User: The target is a sugar ABC transporter ATP-binding protein.

Target sequence: MSKSLKDLIASDIDLVFMQLEDFGEVHKIEGKSITIIIDNDTLVTMKNGNILGVAESDTLIFARTEDLEGEKAPGSALNVDGRECTVDSWAENLGITQIALHHTRMV

Starting nanobody, numbered sequentially: EVQLQASGGGFVQPGGSLRLSCAASGSTSIFFLTGWFRQAPGKEREFVSAITAGSRIISYYADSVKGRFTISRDNSKNTVYLQMNSLRAEDTATYYCAPAHFVNGEFLFDYWGQGTQVTVSS

Predicted structure:
């Protein structure tokens, strides 16, 4: 039997930290400049996999958990680059936080 | 949004070599991992190899290809290669490449494009 892919790479979260270092861009989150990746291709995968809560999301971001001020529940406000967004999903795994959100309607 | 295209398949005799290419079209860098998979008729798709994106290169291989296949990338061309040496009849399959996505603590490979056929026969 071949090893499963999970067995080969399951414990190497360093891959996500490496991606933040190489491809991350600075954005203002709640007025603070932090490095994030905007990864809307992964958002499409999440929607196709029927992940709850992200059907209306328009943006997915990755950030180091230590750069954020703590988890926010779905429905909470989050300011991104001066624009008000609503959190749809907040997942923390081994020092990485993944947030799905949508821009809040102004009218 | 990443769109990956596998190419470079062909007809080759046992013991021969082929190099497959996986190129992104109309998009930026491949995030996290790019993986190669294969599927022979009547069998399930199986993992072949994967390589990290970014500055630190880490390569992964299924036991069945280790020592015969080499994965590499050329960031200037935004292309991942699979060099297949010492090919055997059991390597006959359609080969696919796909990017990995990080979802809720797991790497998932999705967006399976068209594959490229590799046929190893005398």
């Amino acid at each position: 039997m071949s090893k499963s892919l999970k067995d080969l790479i399951a414990s190497d979260i360093d891959l996500v930290f490496m991606q933040l270092e190489d491809f991350g861009e600075v954005h203002k989150i709640e007025g603070k400049s932090i490095t994030i990746i905007i990864d809307n291709d992964t958002l499409v995968t999440m929607k196709n996999g029927n992940i709850l809560g992200v059907a209306e999301s328009d943006t997915l971001i990755f950030a180091r958990t230590e750069d954020l001020e703590g988890e926010k529940a779905p429905g909470s406000a989050l300011n991104v680059d001066g624009r008000e967004c609503t959190v749809d999903s907040w997942a923390e795994n081994l020092g990485i936080t993944q947030i799905a959100l949508h821009h809040t309607r102004m009218v | 949004e990443v769109q990956l295209q596998a190419s470079g398949g062909g007809f080759v005799q046992p013991g021969g070599s082929l190099r497959l290419s996986c190129a992104a079209s109309g998009s930026t860098s491949i995030f996290f991992l790019t993986g190669w998979f294969r599927q022979a008729p009547g069998k399930e798709r199986e993992f072949v190899s994967a390589i990290t994106a970014g500055s630190r290169i880490i390569s992964y291989y299924a036991d069945s290809v280790k020592g015969r296949f080499t994965i590499s990338r050329d960031n200037s061309k935004n292309t991942v290669y699979l060099q297949m040496n010492s090919l055997r009849a059991e390597d006959t399959a359609t080969y696919y490449c796909a990017p990995a996505h990080f979802v809720n603590g797991e790497f998932l490979f999705d967006y399976w494009g068209q594959g490229t056929q590799v046929t190893v026969s005398s």

All structures and effects on binding here are computed predictions, not laboratory measurements.

What does Gly105→Leu do in the binder's CDR3?

Expert: It ranks worse, so the starting design remains the parent. Glycine only grazes target Asn93, and the leucine variant has no reliable pose. The loop may need glycine's small size or flexibility.

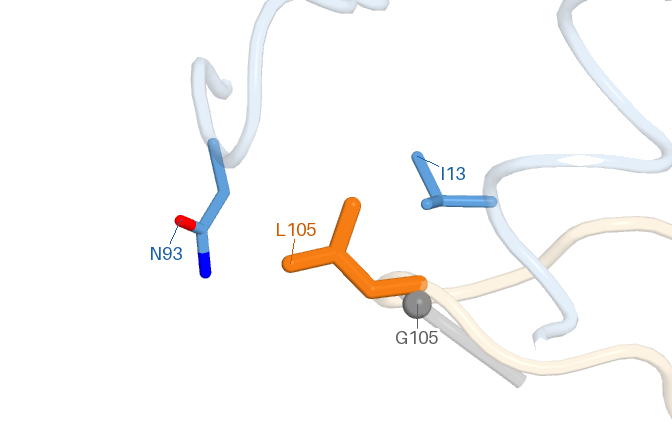
Gly105→Leu near target Ile13 and Asn93, with the old side chain gray, the new one orange and target residues blue. Only one of the repeated predictions is pictured each time, with dashes for its possible hydrogen bonds; the description keeps to bonds found in a majority of the models.

User: And Phe102→Tyr, in the same loop?

Expert: This comes out ahead and becomes the parent. Both rings lie against target Ile13, Val16 and Phe62, with a backbone hydrogen bond to Gln98. Binder His101 gains a hydrogen bond to target Thr45, so the benefit may be indirect.

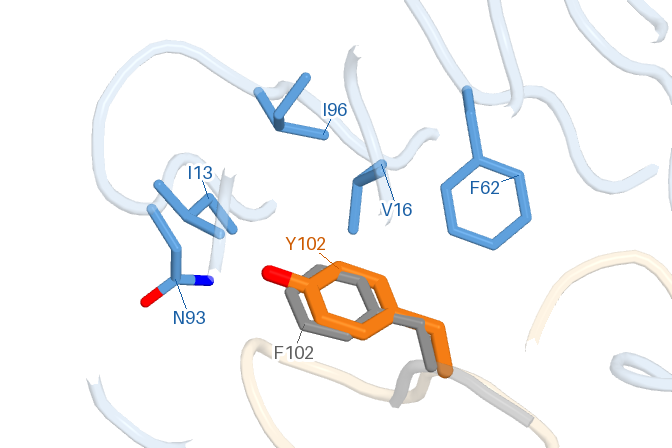
Phe102→Tyr with target Ile13, Val16 and Phe62.

User: What about Phe31→Leu in CDR1?

Expert: It is predicted to weaken binding and is dropped. Phenylalanine contacts target Phe23, Ile37 and Asp39, and its backbone bonds to Gln19. Leucine merely brushes Gln19, apparently unable to replace the broad ring.

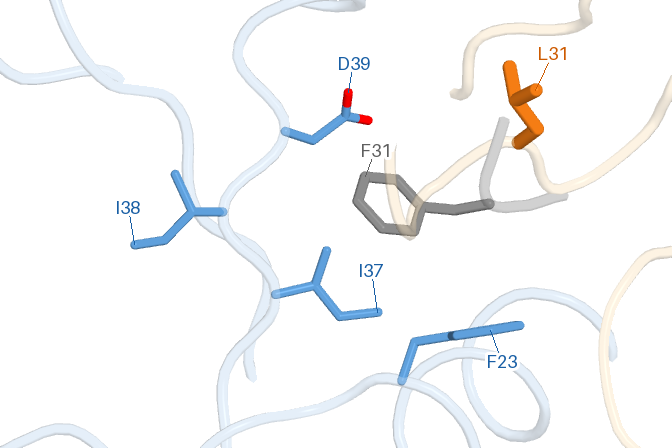
Phe31→Leu with target Phe23, Ile37 and Asp39.

User: How does Ser55→Thr/Phe107→Tyr fare?

Expert: It ranks better, and both substitutions carry forward. In CDR2, threonine keeps serine's hydrogen bonds to target Asp22 and adds packing. In CDR3, tyrosine still meets target Ile9, Leu15 and Val16, while adding hydrogen bonds to Gln19 and the Val16 backbone. Either change could account for the gain.

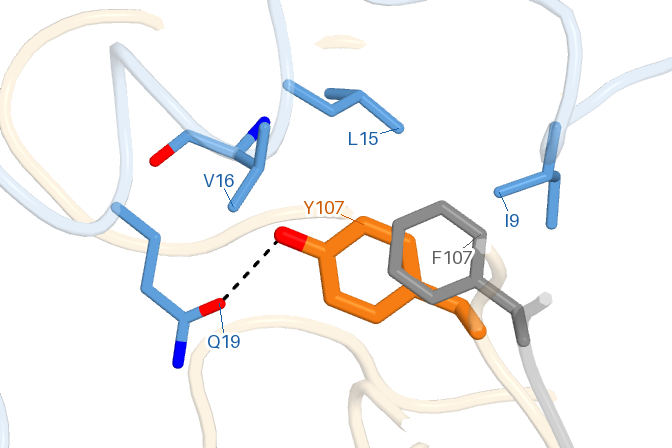
Phe107→Tyr with target Ile9, Leu15, Val16 and Gln19.

User: What happens with Tyr102→Ala/Asn104→Gln/Phe109→Thr?

Expert: The variant comes out far behind, and the parent stays. No dependable pose emerges. In the parent, Tyr102 covers target Val16, Phe62 and Ile96, Asn104 bonds through its backbone to target Gln98, and Phe109 meets target Leu5 and Ile9. Removing two rings from these hydrophobic patches is a plausible cause.

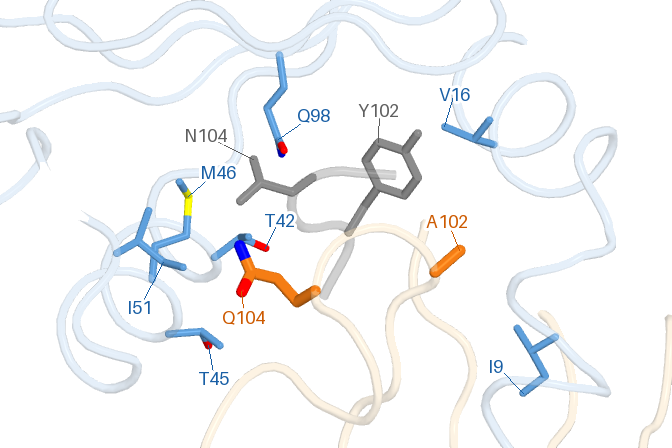
Tyr102→Ala/Asn104→Gln laid onto the parent's pose, near target Val16, Met46 and Gln98.

User: And Phe32→Arg/Thr55→Ser?

Expert: This ranks far worse and is discarded. In CDR1, Phe32 rests against target Leu15, Met18, Gln19 and Phe23. Arginine forms a salt bridge with target Asp39 but gives up Leu15 and Met18, while serine loses the packing against target Asp22. Binder Tyr102 and Tyr107 each lose a hydrogen bond too, and the new charge pair seems not to compensate.

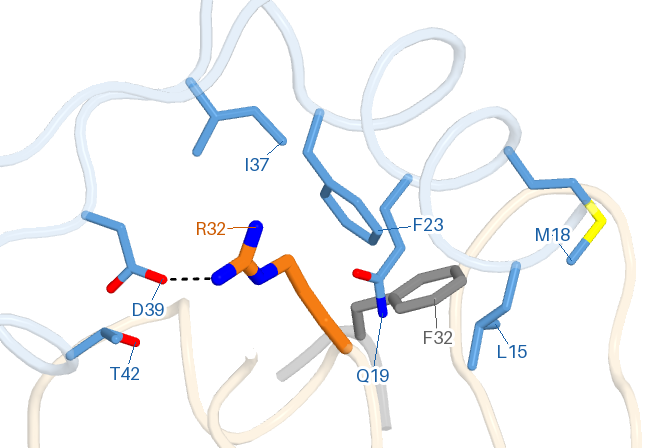
Phe32→Arg with target Leu15, Met18, Phe23 and Asp39.

User: What about Phe32→Arg/Asn104→Pro?

Expert: It is predicted to be very harmful, leaving the parent unchanged. Arginine again reaches target Asp39. Proline, which lacks a backbone NH, trades a hydrogen bond to target Gln98 for packing against Ala91, Asn93 and Gln98. The pose shifts, and binder Tyr107 loses its hold on target Val16.

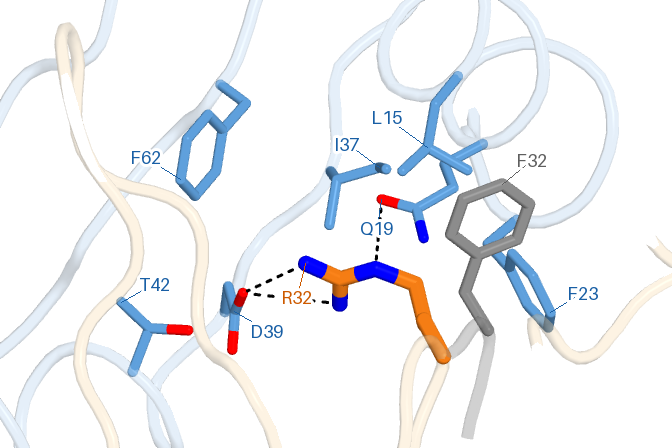
Phe32→Arg with target Gln19, Phe23 and Asp39.

User: And Phe32→Arg/Asn104→Pro/Tyr107→Leu?

Expert: This comes out ahead of the parent, and all three are kept. In a shifted pose, leucine gives up tyrosine's hydrogen bonds and nestles against target Leu5, Lys6, Ile9 and Phe17. Binder Arg32 pairs with target Asp39, contacts Phe17 and bonds to its backbone, while proline packs as in the previous variant.

Only position 107 separates these two variants, so leucine makes the difference in this background, perhaps by fitting the shifted pose better than tyrosine does.

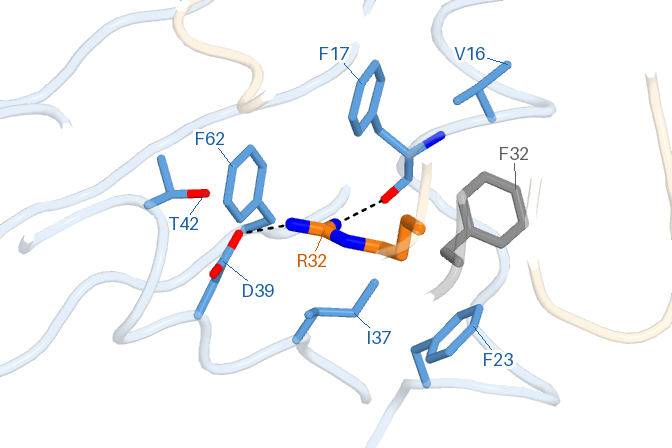
Phe32→Arg with target Phe17, Phe23 and Asp39.

User: What does Thr55→Ser do alone?

Expert: It is predicted to be harmless, ranking about level, and the parent keeps threonine. Serine preserves both hydrogen bonds to target Asp22, so the packing from threonine's methyl group appears to matter little.

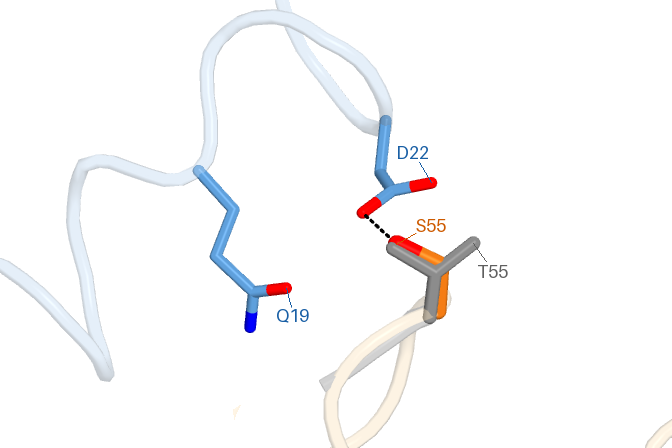
Thr55→Ser with target Gln19 and Asp22.

User: And Thr52→Ser/Thr55→Ser?

Expert: The pair ranks far worse and is not kept. The variant cannot be placed reliably. Since Ser55 alone is tolerated, suspicion falls on position 52 in CDR2, where threonine touches target Val16, plausibly through the methyl group that serine lacks.

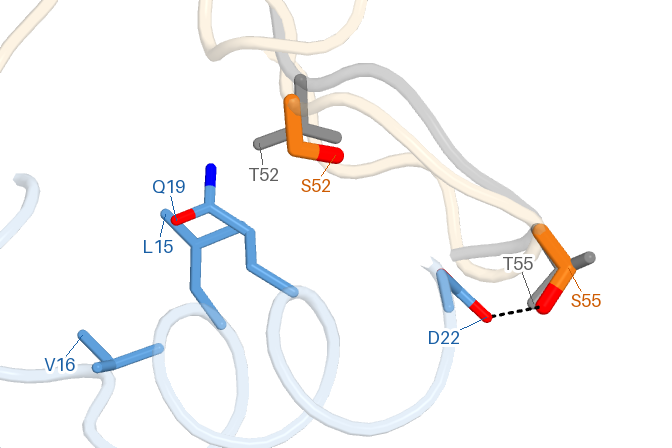
Thr52→Ser/Thr55→Ser with target Val16, Gln19 and Asp22.

User: How about Asp110→Pro/Tyr111→Lys in CDR3?

Expert: It is predicted to strengthen binding and becomes the parent. Aspartate's hydrogen bond to target Asn48 and tyrosine's to target Asp41 both disappear. Proline only skims target Thr45, and lysine finds no lasting partner, so the local contacts do not explain the gain. It may come from binder Glu1, which now hydrogen-bonds to target Thr45 and Asn48.

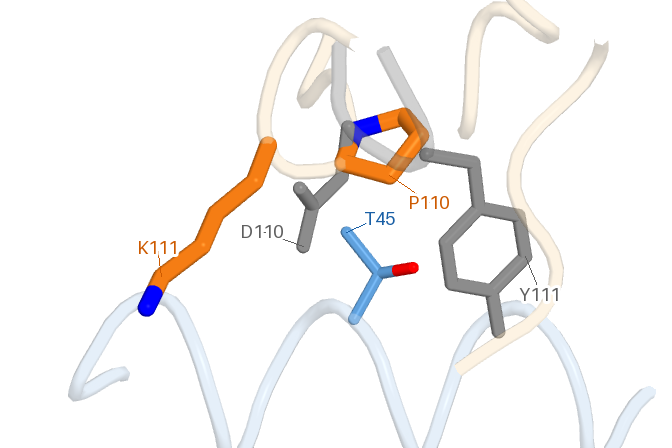
Asp110→Pro/Tyr111→Lys near target Thr45, with the old binder laid onto the new pose.

User: What does Leu33→Arg/Tyr102→Trp do?

Expert: It falls far behind in the prediction and is dropped. In the parent, CDR1's Leu33 meets target Leu5, Val16 and Phe17, and Tyr102 fits against target Ile13, Phe17 and Phe62. A buried charge or an oversized ring could be responsible, though the variant's pose is too uncertain to tell.

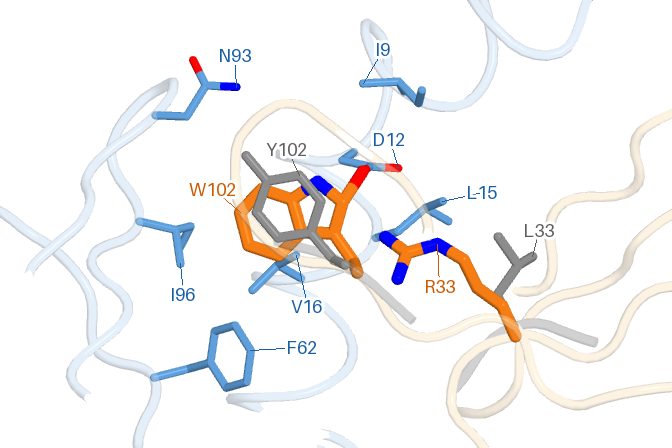
Leu33→Arg/Tyr102→Trp with target Val16, Phe62 and Asn93.

User: And Ala53→Gly/Leu107→Glu?

Expert: Binding is predicted to weaken greatly, so the parent stands. Glutamate gains a salt bridge to target Lys6 but loses leucine's packing with Leu5, Ile9 and Phe17. In CDR2, glycine loses alanine's backbone hydrogen bond to target Gln19. Both losses may contribute.

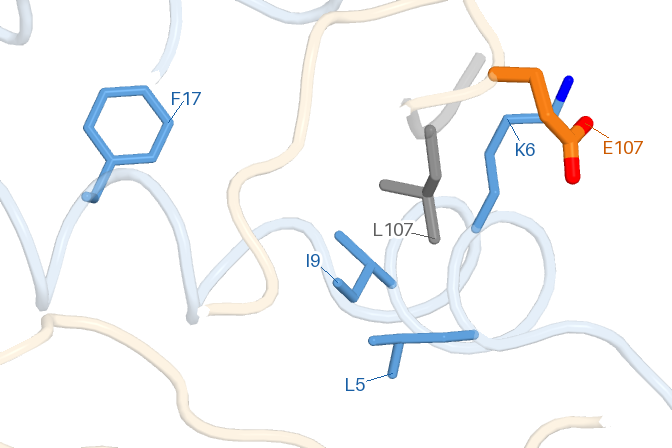
Leu107→Glu with target Leu5, Lys6, Ile9 and Phe17.

User: What about Gly54→Ser/Pro104→Ser/Leu108→Ser?

Expert: It ranks far worse and is set aside, with no trustworthy pose. The parent's Gly54 makes little contact, but Pro104 sits against target Ala91 and Gln98, and Leu108 against target Thr45, Met46 and Ile51. Small polar serines probably cannot replace that packing, though no single substitution can be blamed.

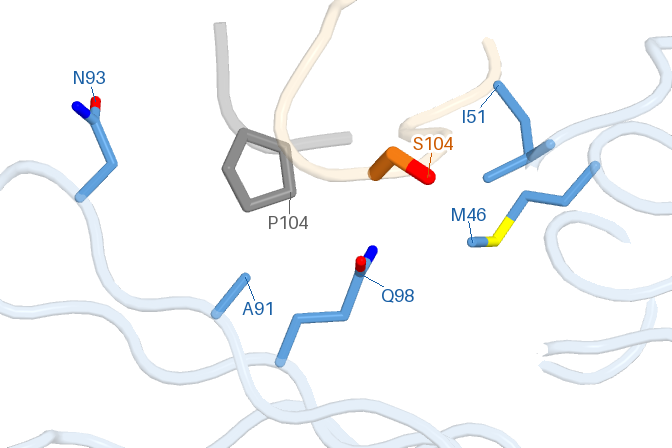
Pro104→Ser laid onto the parent's pose, near target Ala91, Asn93 and Gln98.

User: How does Tyr102→Gln fare?

Expert: It comes out behind, and tyrosine stays. Beyond its ring contacts, tyrosine hydrogen-bonds to target Asn93 and, through its backbone, Gln98. Glutamine makes only glancing contacts, suggesting that a polar group without the ring is not enough.

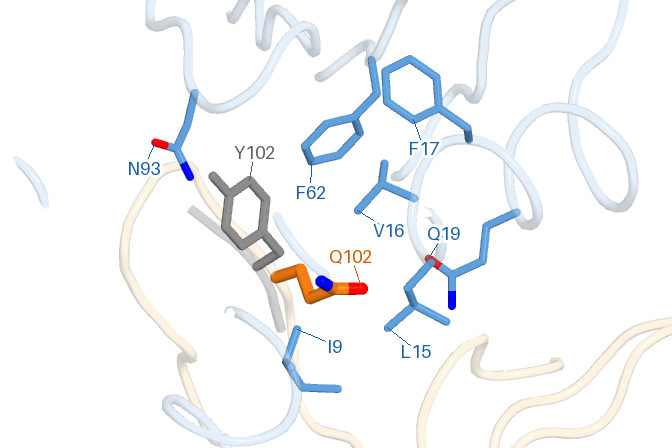
Tyr102→Gln with target Phe17, Phe62 and Asn93.

User: And Phe31→Met/Pro104→Thr/Leu107→His?

Expert: This is predicted to be very harmful and is not adopted. It replaces the ring beside target Asp41, the proline beside target Ala91 and the leucine against target Leu5, Ile9 and Phe17. Added polarity or a looser loop may be the cause, but there is no reliable pose to judge from.

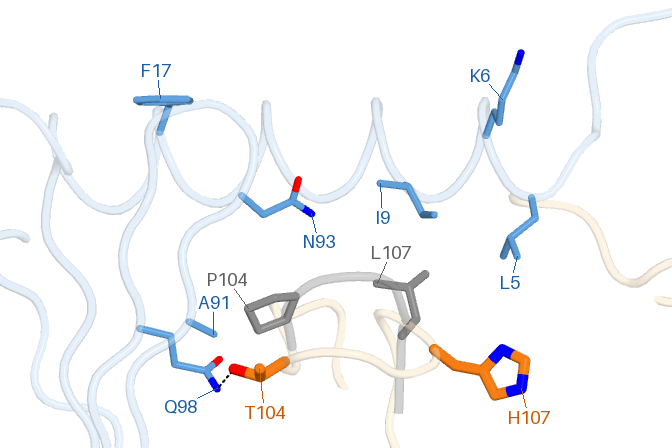
Pro104→Thr/Leu107→His with target Leu5, Ile9, Phe17 and Ala91.

User: Which design is best overall, and what does this target want?

Expert: The best carries Phe32→Arg/Ser55→Thr/Phe102→Tyr/Asn104→Pro/Phe107→Leu/Asp110→Pro/Tyr111→Lys. It ranks far better than the start, with a confidently predicted interface.

Its sequence: EVQLQASGGGFVQPGGSLRLSCAASGSTSIFRLTGWFRQAPGKEREFVSAITAGTRIISYYADSVKGRFTISRDNSKNTVYLQMNSLRAEDTATYYCAPAHYVPGELLFPKWGQGTQVTVSS

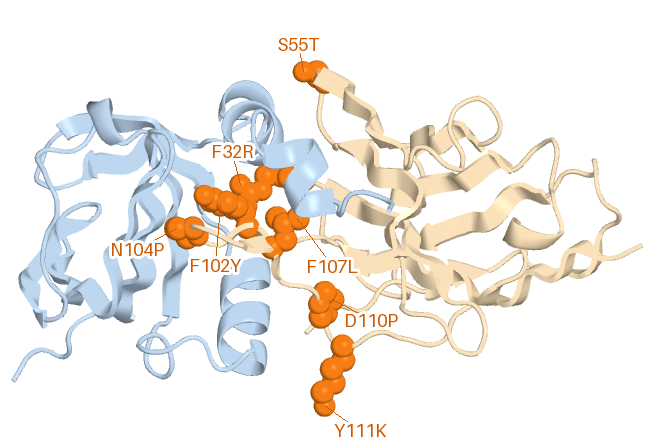
The final complex, with the target pale blue, the binder pale orange and side chains that differ from the start as orange spheres.

The predictions favor a hydrophobic center: tyrosine at binder position 102 against target Ile13, Phe17 and Phe62, leucines at 33 and 107 against target Leu5 and Phe17, and leucine at 108 against target Met46 and Ile51. Binder Arg32, paired with target Asp39, and binder Pro104 come out ahead only alongside Leu107.

Around that center, they favor keeping binder Phe31, Thr52 and Gly105, with threonine or serine at 55 to bond to target Asp22, and the Pro110/Lys111 pair. They disfavor variants that remove the ring at 102, shrink packing side chains, or put charges in place of the central leucines, even when a salt bridge is gained.